# Nanobody variants against phosphoribosyl-AMP cyclohydrolase

The target was phosphoribosyl-AMP cyclohydrolase from Bacillota.

Target sequence: MKPDFEKGDGLLTTVVTDADTKDVLMVAWMNAESYQRTLASGQTWFWSRSRQELWHKGATSGNLQDVVSMTLDCDQDTLLVAVHPHGPACHTGHTSCFFNPVELEQGA

Starting nanobody, numbered sequentially along the chain: QLQLVESGGGLVQAGGSMRLSCAASGTGKIILMGWHRQAPGKQRELVAKIGIYITEYDDSVKGRFTISRDNTKNTVYLQMNSLKVEDTAVYYCAASTIENFLENYWGQGTQVTVSS

This is the structural model for those sequences.
């Protein structure tokens, strides 16, 4: 089964989880080439929308992500990647990029 | 720089089997290896490629050929079963590195001849 890159204008939304804890670590995007590089290398590669370039997660920092499994969602336009991370997923040093809580207030 | 050395080619009767090997040496982190072939008068075409989570075959060889890789030796193999005269070609080992993913390093090639 293959991703539907056309539905995302050449991009595949990618959710990265810790294979052991199941925590969501980050969300990023792949194009067809970064998807192929991920499959070939066994480590996550993304497409940076802001920089318009391929991105090997952790290549400079050492915080590589070793792929354990990959699962497409029901319409094949979102990819779930379970990884063994070598270090924090967030450049801020946090394990996960999801560390800014939104306050959930009850209505008046 | 990578150097790729193929071995295992030769002459075989149709219906027979043959195993090709390719050892890679040199510098560069290899992430994809594979085999291409070039029959007389034709262009070089992909036969099979293998990476950590990818294995692809040309439709003409599916079910007959098996690619495998020994990651500890940077060596790739092609097991060719149920060979046909149409499989006659020079077989080239190919490898791509993390730095040059879209480009291949090539071996010198090994001749495979399938006789009827």

All structures and binding effects described here were predicted by computation, and none was measured experimentally.

## CDR1 and CDR2 at the end of a target helix

The first design, I31H in CDR1, was predicted to impair binding severely. In the starting nanobody, which served as the parent, Ile31 rested against target Ala40 and Ser41 at the end of a helix. With histidine, the nanobody could not be placed reliably on the target. A rigid, polar ring may have suited this spot less well than an aliphatic side chain.

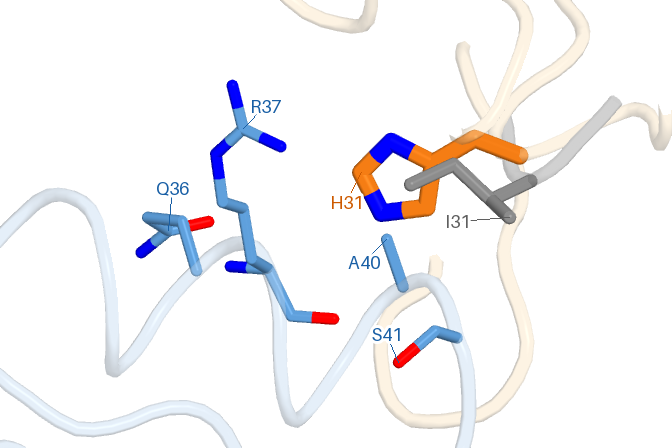
I31H overlaid on the parent's pose near target Ala40 and Ser41, with the old side chain in gray, the new one in orange and target residues in blue. Each close-up shows one of several predicted models, with close polar atoms joined by dashes; the text follows the consensus of the predictions, so the two can differ.

G51E, in CDR2, was predicted to be strongly deleterious. Binder Gly51 only grazed target Leu39 and Ala40, and the glutamate design had no dependable binding mode. There was probably little room for a side chain, particularly a charged one beside two nonpolar residues.

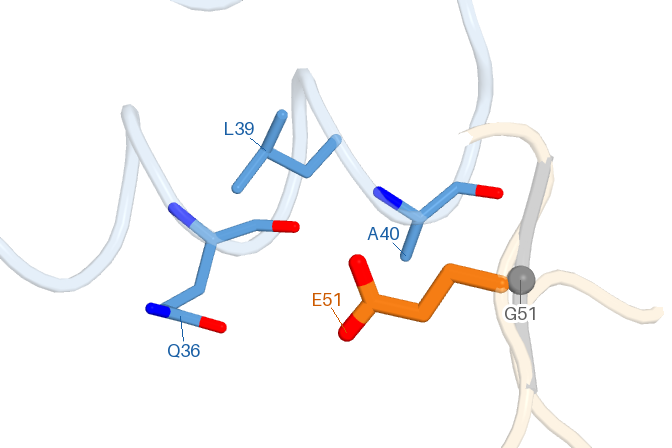
G51E overlaid on the parent's pose, beside target Gln36, Leu39 and Ala40.

For I52K, the predicted effect was neutral, and the parent was kept. Binder Ile52 made a backbone-to-backbone hydrogen bond with target Ala40 and lay against Ala40, Ser41 and Gly42. Lysine preserved the bond but packed only against Gly42. This suggested that the main chain mattered more here than the exact side chain.

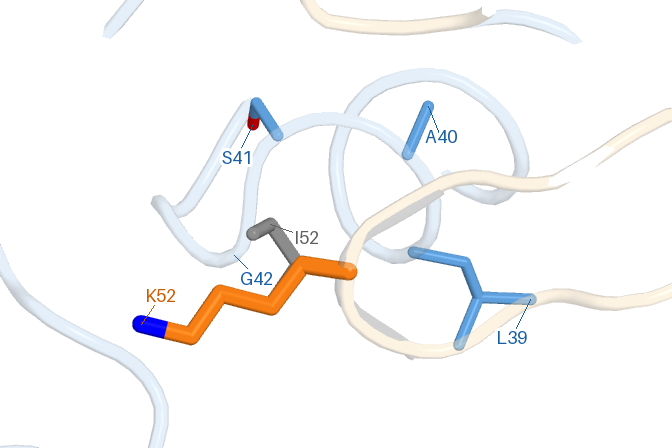
I52K with target Ala40, Ser41 and Gly42.

Y53E was predicted to impair binding greatly. Binder Tyr53 had contacted target Leu39, Gly42 and Val67, with a main-chain hydrogen bond to Leu39 and another hydrogen bond to the Val67 backbone. Glutamate gave no credible complex, plausibly because this largely nonpolar patch could not compensate a carboxylate for the water it would lose.

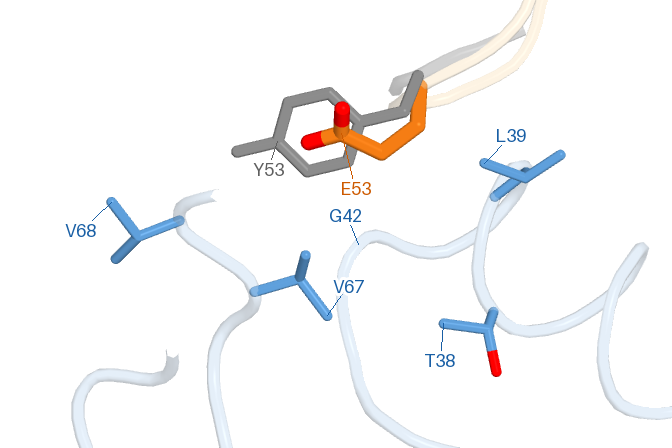
Y53E superimposed on the parent's pose, with target Leu39, Gly42 and Val67.

The G51Y design was predicted to be highly deleterious. The glancing approach of binder Gly51 to target Leu39 and Ala40 gave way to an uncertain pose. Since an uncharged ring fared poorly just as glutamate had, crowding seemed a likelier cause than charge alone.

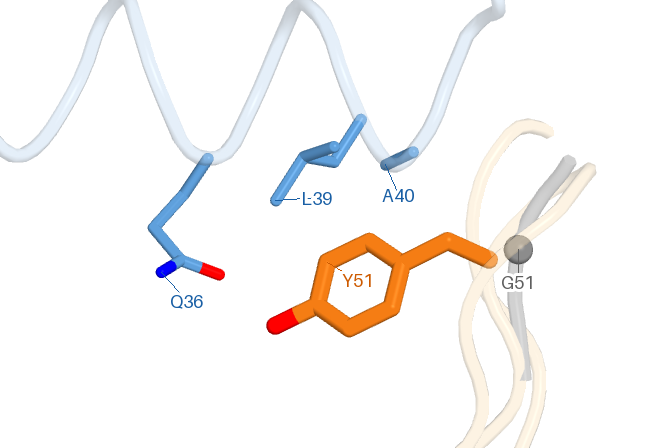
G51Y placed on the parent's pose, near target Gln36, Leu39 and Ala40.

## CDR3 and CDR2 against the target strands

I98E, in CDR3, was predicted to improve binding, and this design became the parent. Binder Ile98 had hydrogen-bonded through its backbone to target Arg37 and leaned on Trp45. Glutamate retained both interactions and added a hydrogen bond to target His56. Its methylene groups could apparently still cover the tryptophan while its carboxylate reached a polar partner, something isoleucine's side chain could not do.

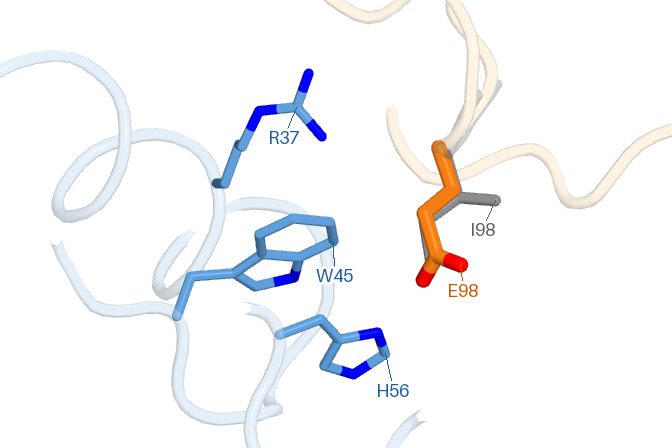
I98E with target Arg37, Trp45 and His56.

E98W was predicted to be strongly deleterious relative to the new parent. Where binder Glu98 had engaged target Arg37, Trp45 and His56, tryptophan left the complex poorly defined. The indole was probably too bulky for the site, despite having an aromatic neighbour in Trp45.

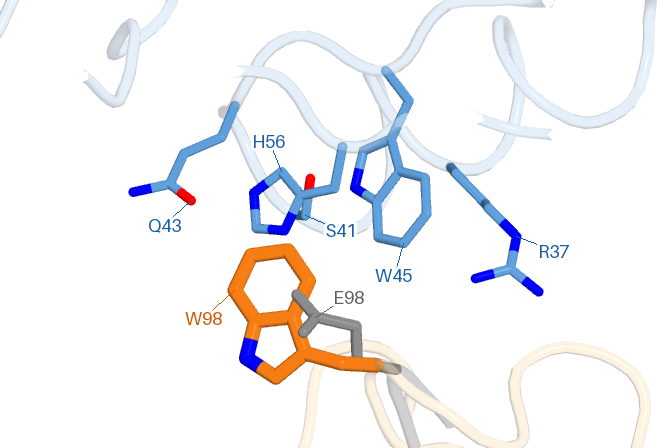
E98W among target Arg37, Ser41, Gln43, Trp45 and His56.

The double substitution Y53L/S96A was predicted to be beneficial, and both changes were carried forward. Binder Leu53 kept the main-chain hydrogen bond to target Leu39 and the packing against Leu39, Gly42 and Val67, but gave up tyrosine's bond to the Val67 backbone. That bond therefore appeared dispensable when a hydrophobic side chain covered the patch. Binder residue 96, in CDR3, had no persistent target contact as either serine or alanine. Neither substitution was tried alone, so the gain could not be assigned to one of them.

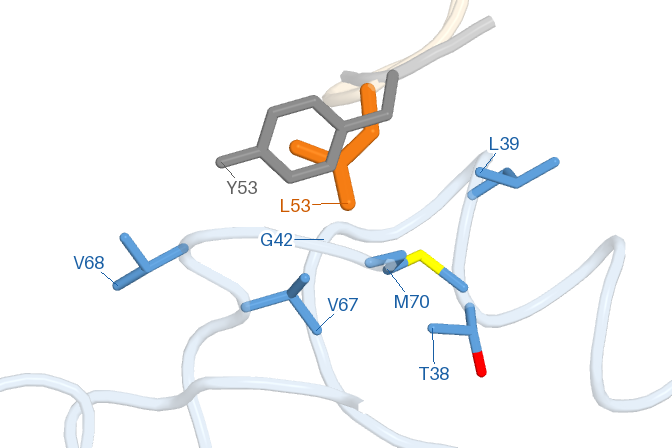
Y53L with target Leu39, Gly42, Val67 and their neighbours.

## The loops around target Ala40

F101V, in CDR3, was predicted to impair binding sharply. Binder Phe101 spread across target Gln36, Arg37 and Ala40 on one face of the helix, whereas the valine design found no trustworthy pose. A short, branched side chain probably could not span the helical turn that the ring had covered.

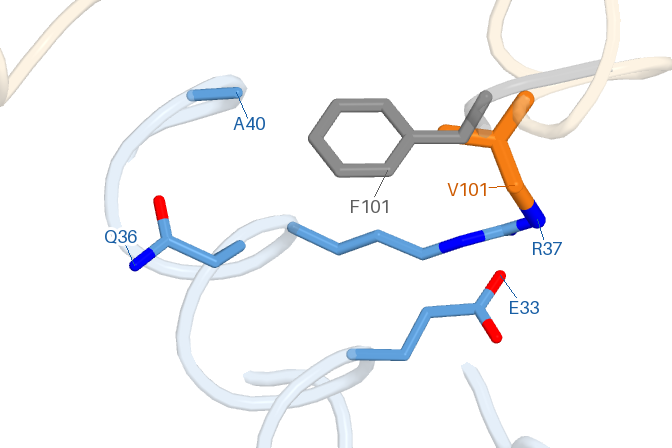
F101V facing target Glu33, Gln36, Arg37 and Ala40.

A large deleterious effect was predicted for L32Y in CDR1. Binder Leu32 sat against target Ala40, and with tyrosine the docking became unreliable. Several binder residues converged on that small alanine, which may have left too little space for a longer, aromatic side chain.

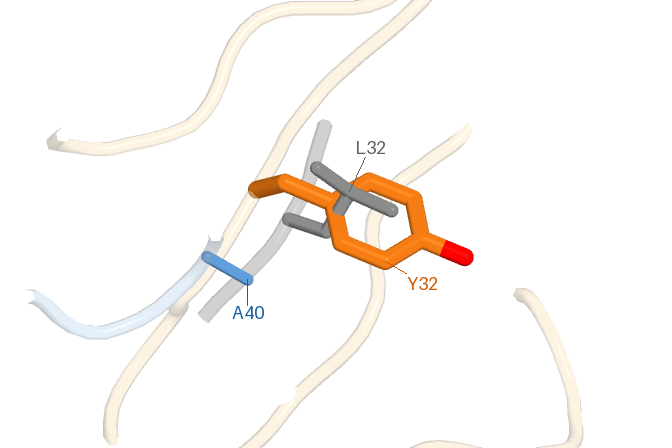
L32Y next to target Ala40.

G51F was predicted to impair binding severely. The light contact of binder Gly51 with target Leu39 and Ala40 was again replaced by an ill-defined complex. Charged, polar aromatic and nonpolar aromatic residues had now all fared badly. The position seemed to need glycine's small size, or perhaps a backbone conformation that glycine adopts most easily.

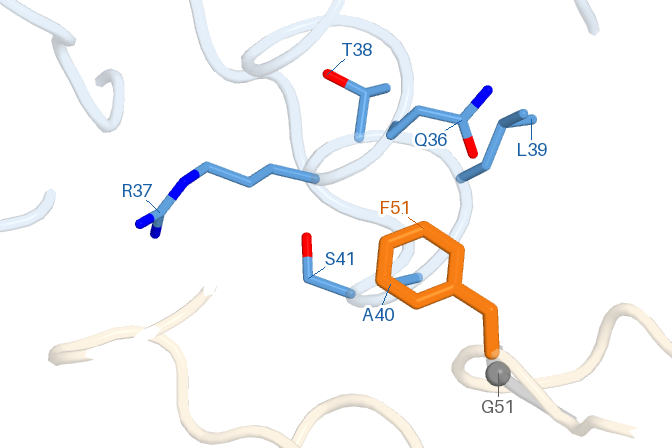
G51F overlaid on the parent's pose, along target Gln36 through Ser41.

The prediction for F101D was strongly deleterious. Aspartate removed the binder ring that had covered target Gln36, Arg37 and Ala40, and no convincing pose remained. Any attraction to Arg37 was evidently insufficient. As with valine, the loss of a broad packing surface was a likely cause.

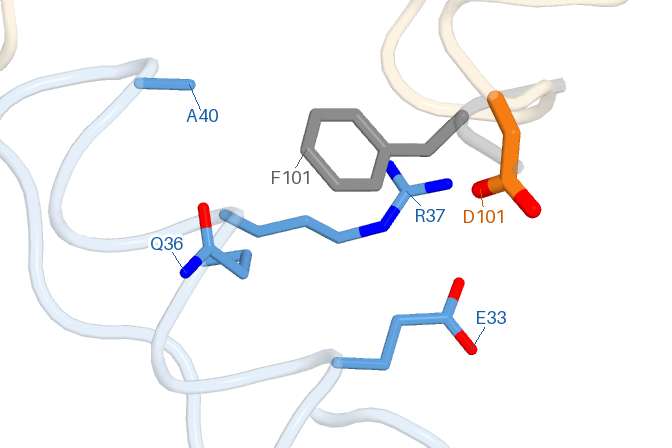
F101D with target Glu33, Gln36, Arg37 and Ala40.

I31L was predicted to improve binding and was adopted into the parent. Binder Ile31 had touched target Ala40 and Ser41, while leucine touched only Ser41, so the local contacts did not explain the gain. Elsewhere, binder Phe101 picked up a contact with target Glu33. The hydrogen bond from binder Glu98 to target His56, which had lapsed in the parent's model, also reappeared. Moving the side-chain branch away from the backbone may have let the loops settle differently against the target.

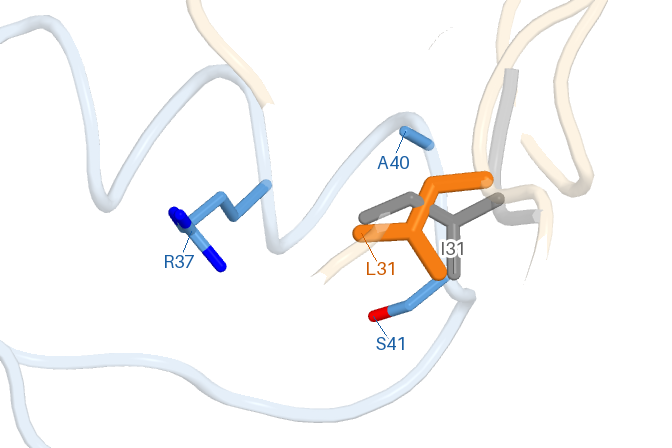
I31L beside target Arg37, Ala40 and Ser41.

## Along the helix and across to target His56

L102K, in CDR3, was predicted to be neutral and was not retained. Binder Leu102 lay against target Glu33, and lysine kept that contact while adding a salt bridge to the same residue. The ion pair may only have repaid the cost of partly desolvating the charges and restraining a flexible side chain.

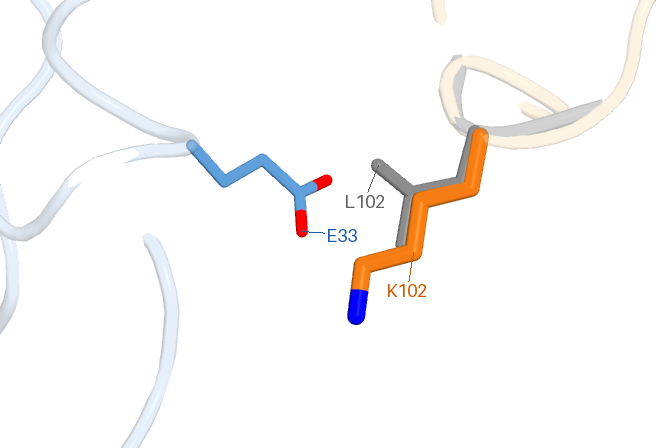
L102K opposite target Glu33.

I52L was predicted to leave binding essentially unchanged, so isoleucine stayed. Binder Leu52 maintained the backbone hydrogen bond with target Ala40, but its packing narrowed from Ala40, Ser41 and Gly42 to Ser41 alone. Like lysine before it, leucine pointed to a tolerant position held mainly by its backbone. The bond between binder Glu98 and target His56 also disappeared, with no evident net cost.

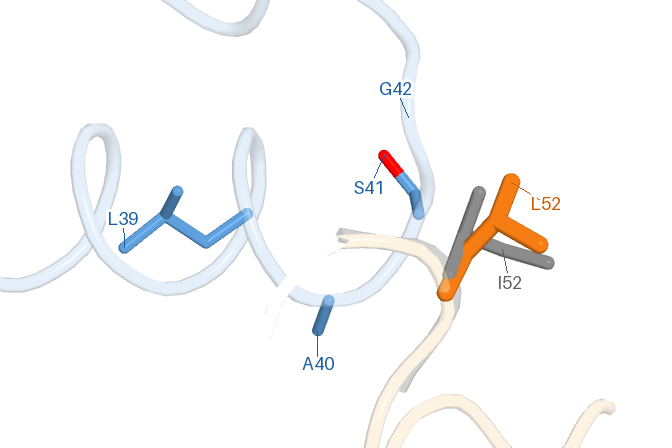
I52L with target Leu39, Ala40, Ser41 and Gly42.

The E98Q substitution was predicted to be deleterious. Binder Gln98 still bonded through its backbone to target Arg37 and rested on Trp45, but it lacked the hydrogen bond to His56. Glutamine is nearly the same size as glutamate, so the result suggested a preference for the negative charge near target His56 and Arg37, consistent with glutamate's advantage over isoleucine. The missing bond might not have been the whole reason, since I52L had lost it without penalty.

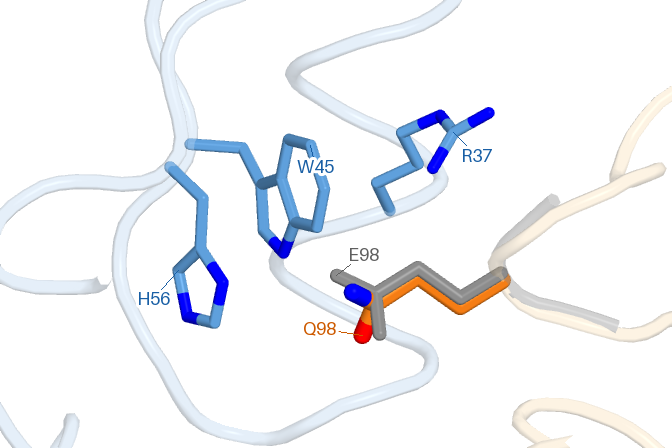
E98Q near target Arg37, Trp45 and His56.

I54E, in CDR2, was predicted to impair binding greatly. Binder Ile54 contacted target Leu39 in the parent, and glutamate did too, while the distant bond from binder Glu98 to target His56 was lost. These contacts alone did not account for so large an effect. Holding a charge against the hydrophobic Leu39 was a plausible further cost.

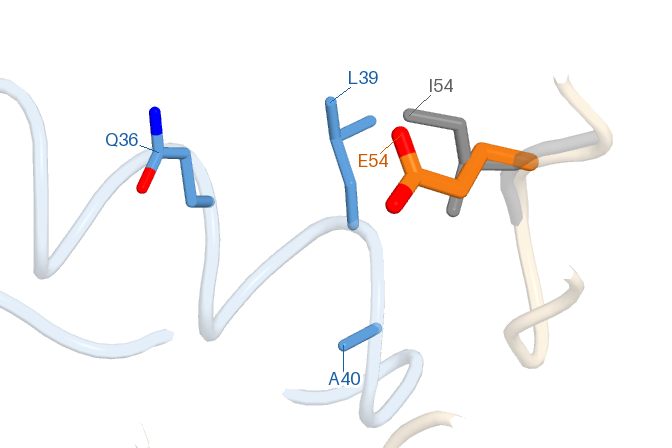
I54E alongside target Gln36, Leu39 and Ala40.

## The interface as a whole

The best design of the series carried I31L/Y53L/S96A/I98E. It was predicted to bind far better than the starting nanobody, and its interface was modelled with confidence.

Final sequence: QLQLVESGGGLVQAGGSMRLSCAASGTGKILLMGWHRQAPGKQRELVAKIGILITEYDDSVKGRFTISRDNTKNTVYLQMNSLKVEDTAVYYCAAATEENFLENYWGQGTQVTVSS

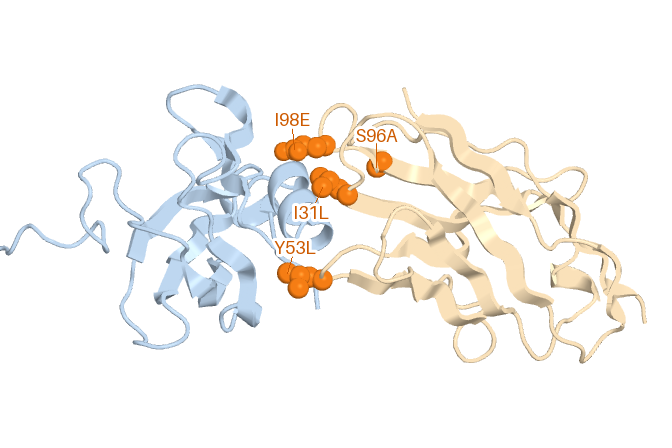
The whole final complex, with the target in pale blue, the binder in pale orange and the I31L/Y53L/S96A/I98E side chains as orange spheres.

The predictions favored a binder that gripped the end of the target helix through backbone hydrogen bonds, from binder residues 52 and 53 to target Ala40 and Leu39, and surrounded them with nonpolar packing. On the binder, that meant leucine at 31 and 32, a hydrophobic residue such as leucine at 53, isoleucine at 54 and a broad phenylalanine ring at 101. Glycine was preferred at 51, and glutamate at 98, where it could reach target Trp45 and His56. Binder positions 52 and 102 were more permissive, each accepting lysine without predicted gain or loss.

The predictions disfavored acidic residues at binder positions 51, 53, 54 and 101, aromatic rings at 31, 32, 51 and 98, a short side chain at 101, and removal of the charge at 98.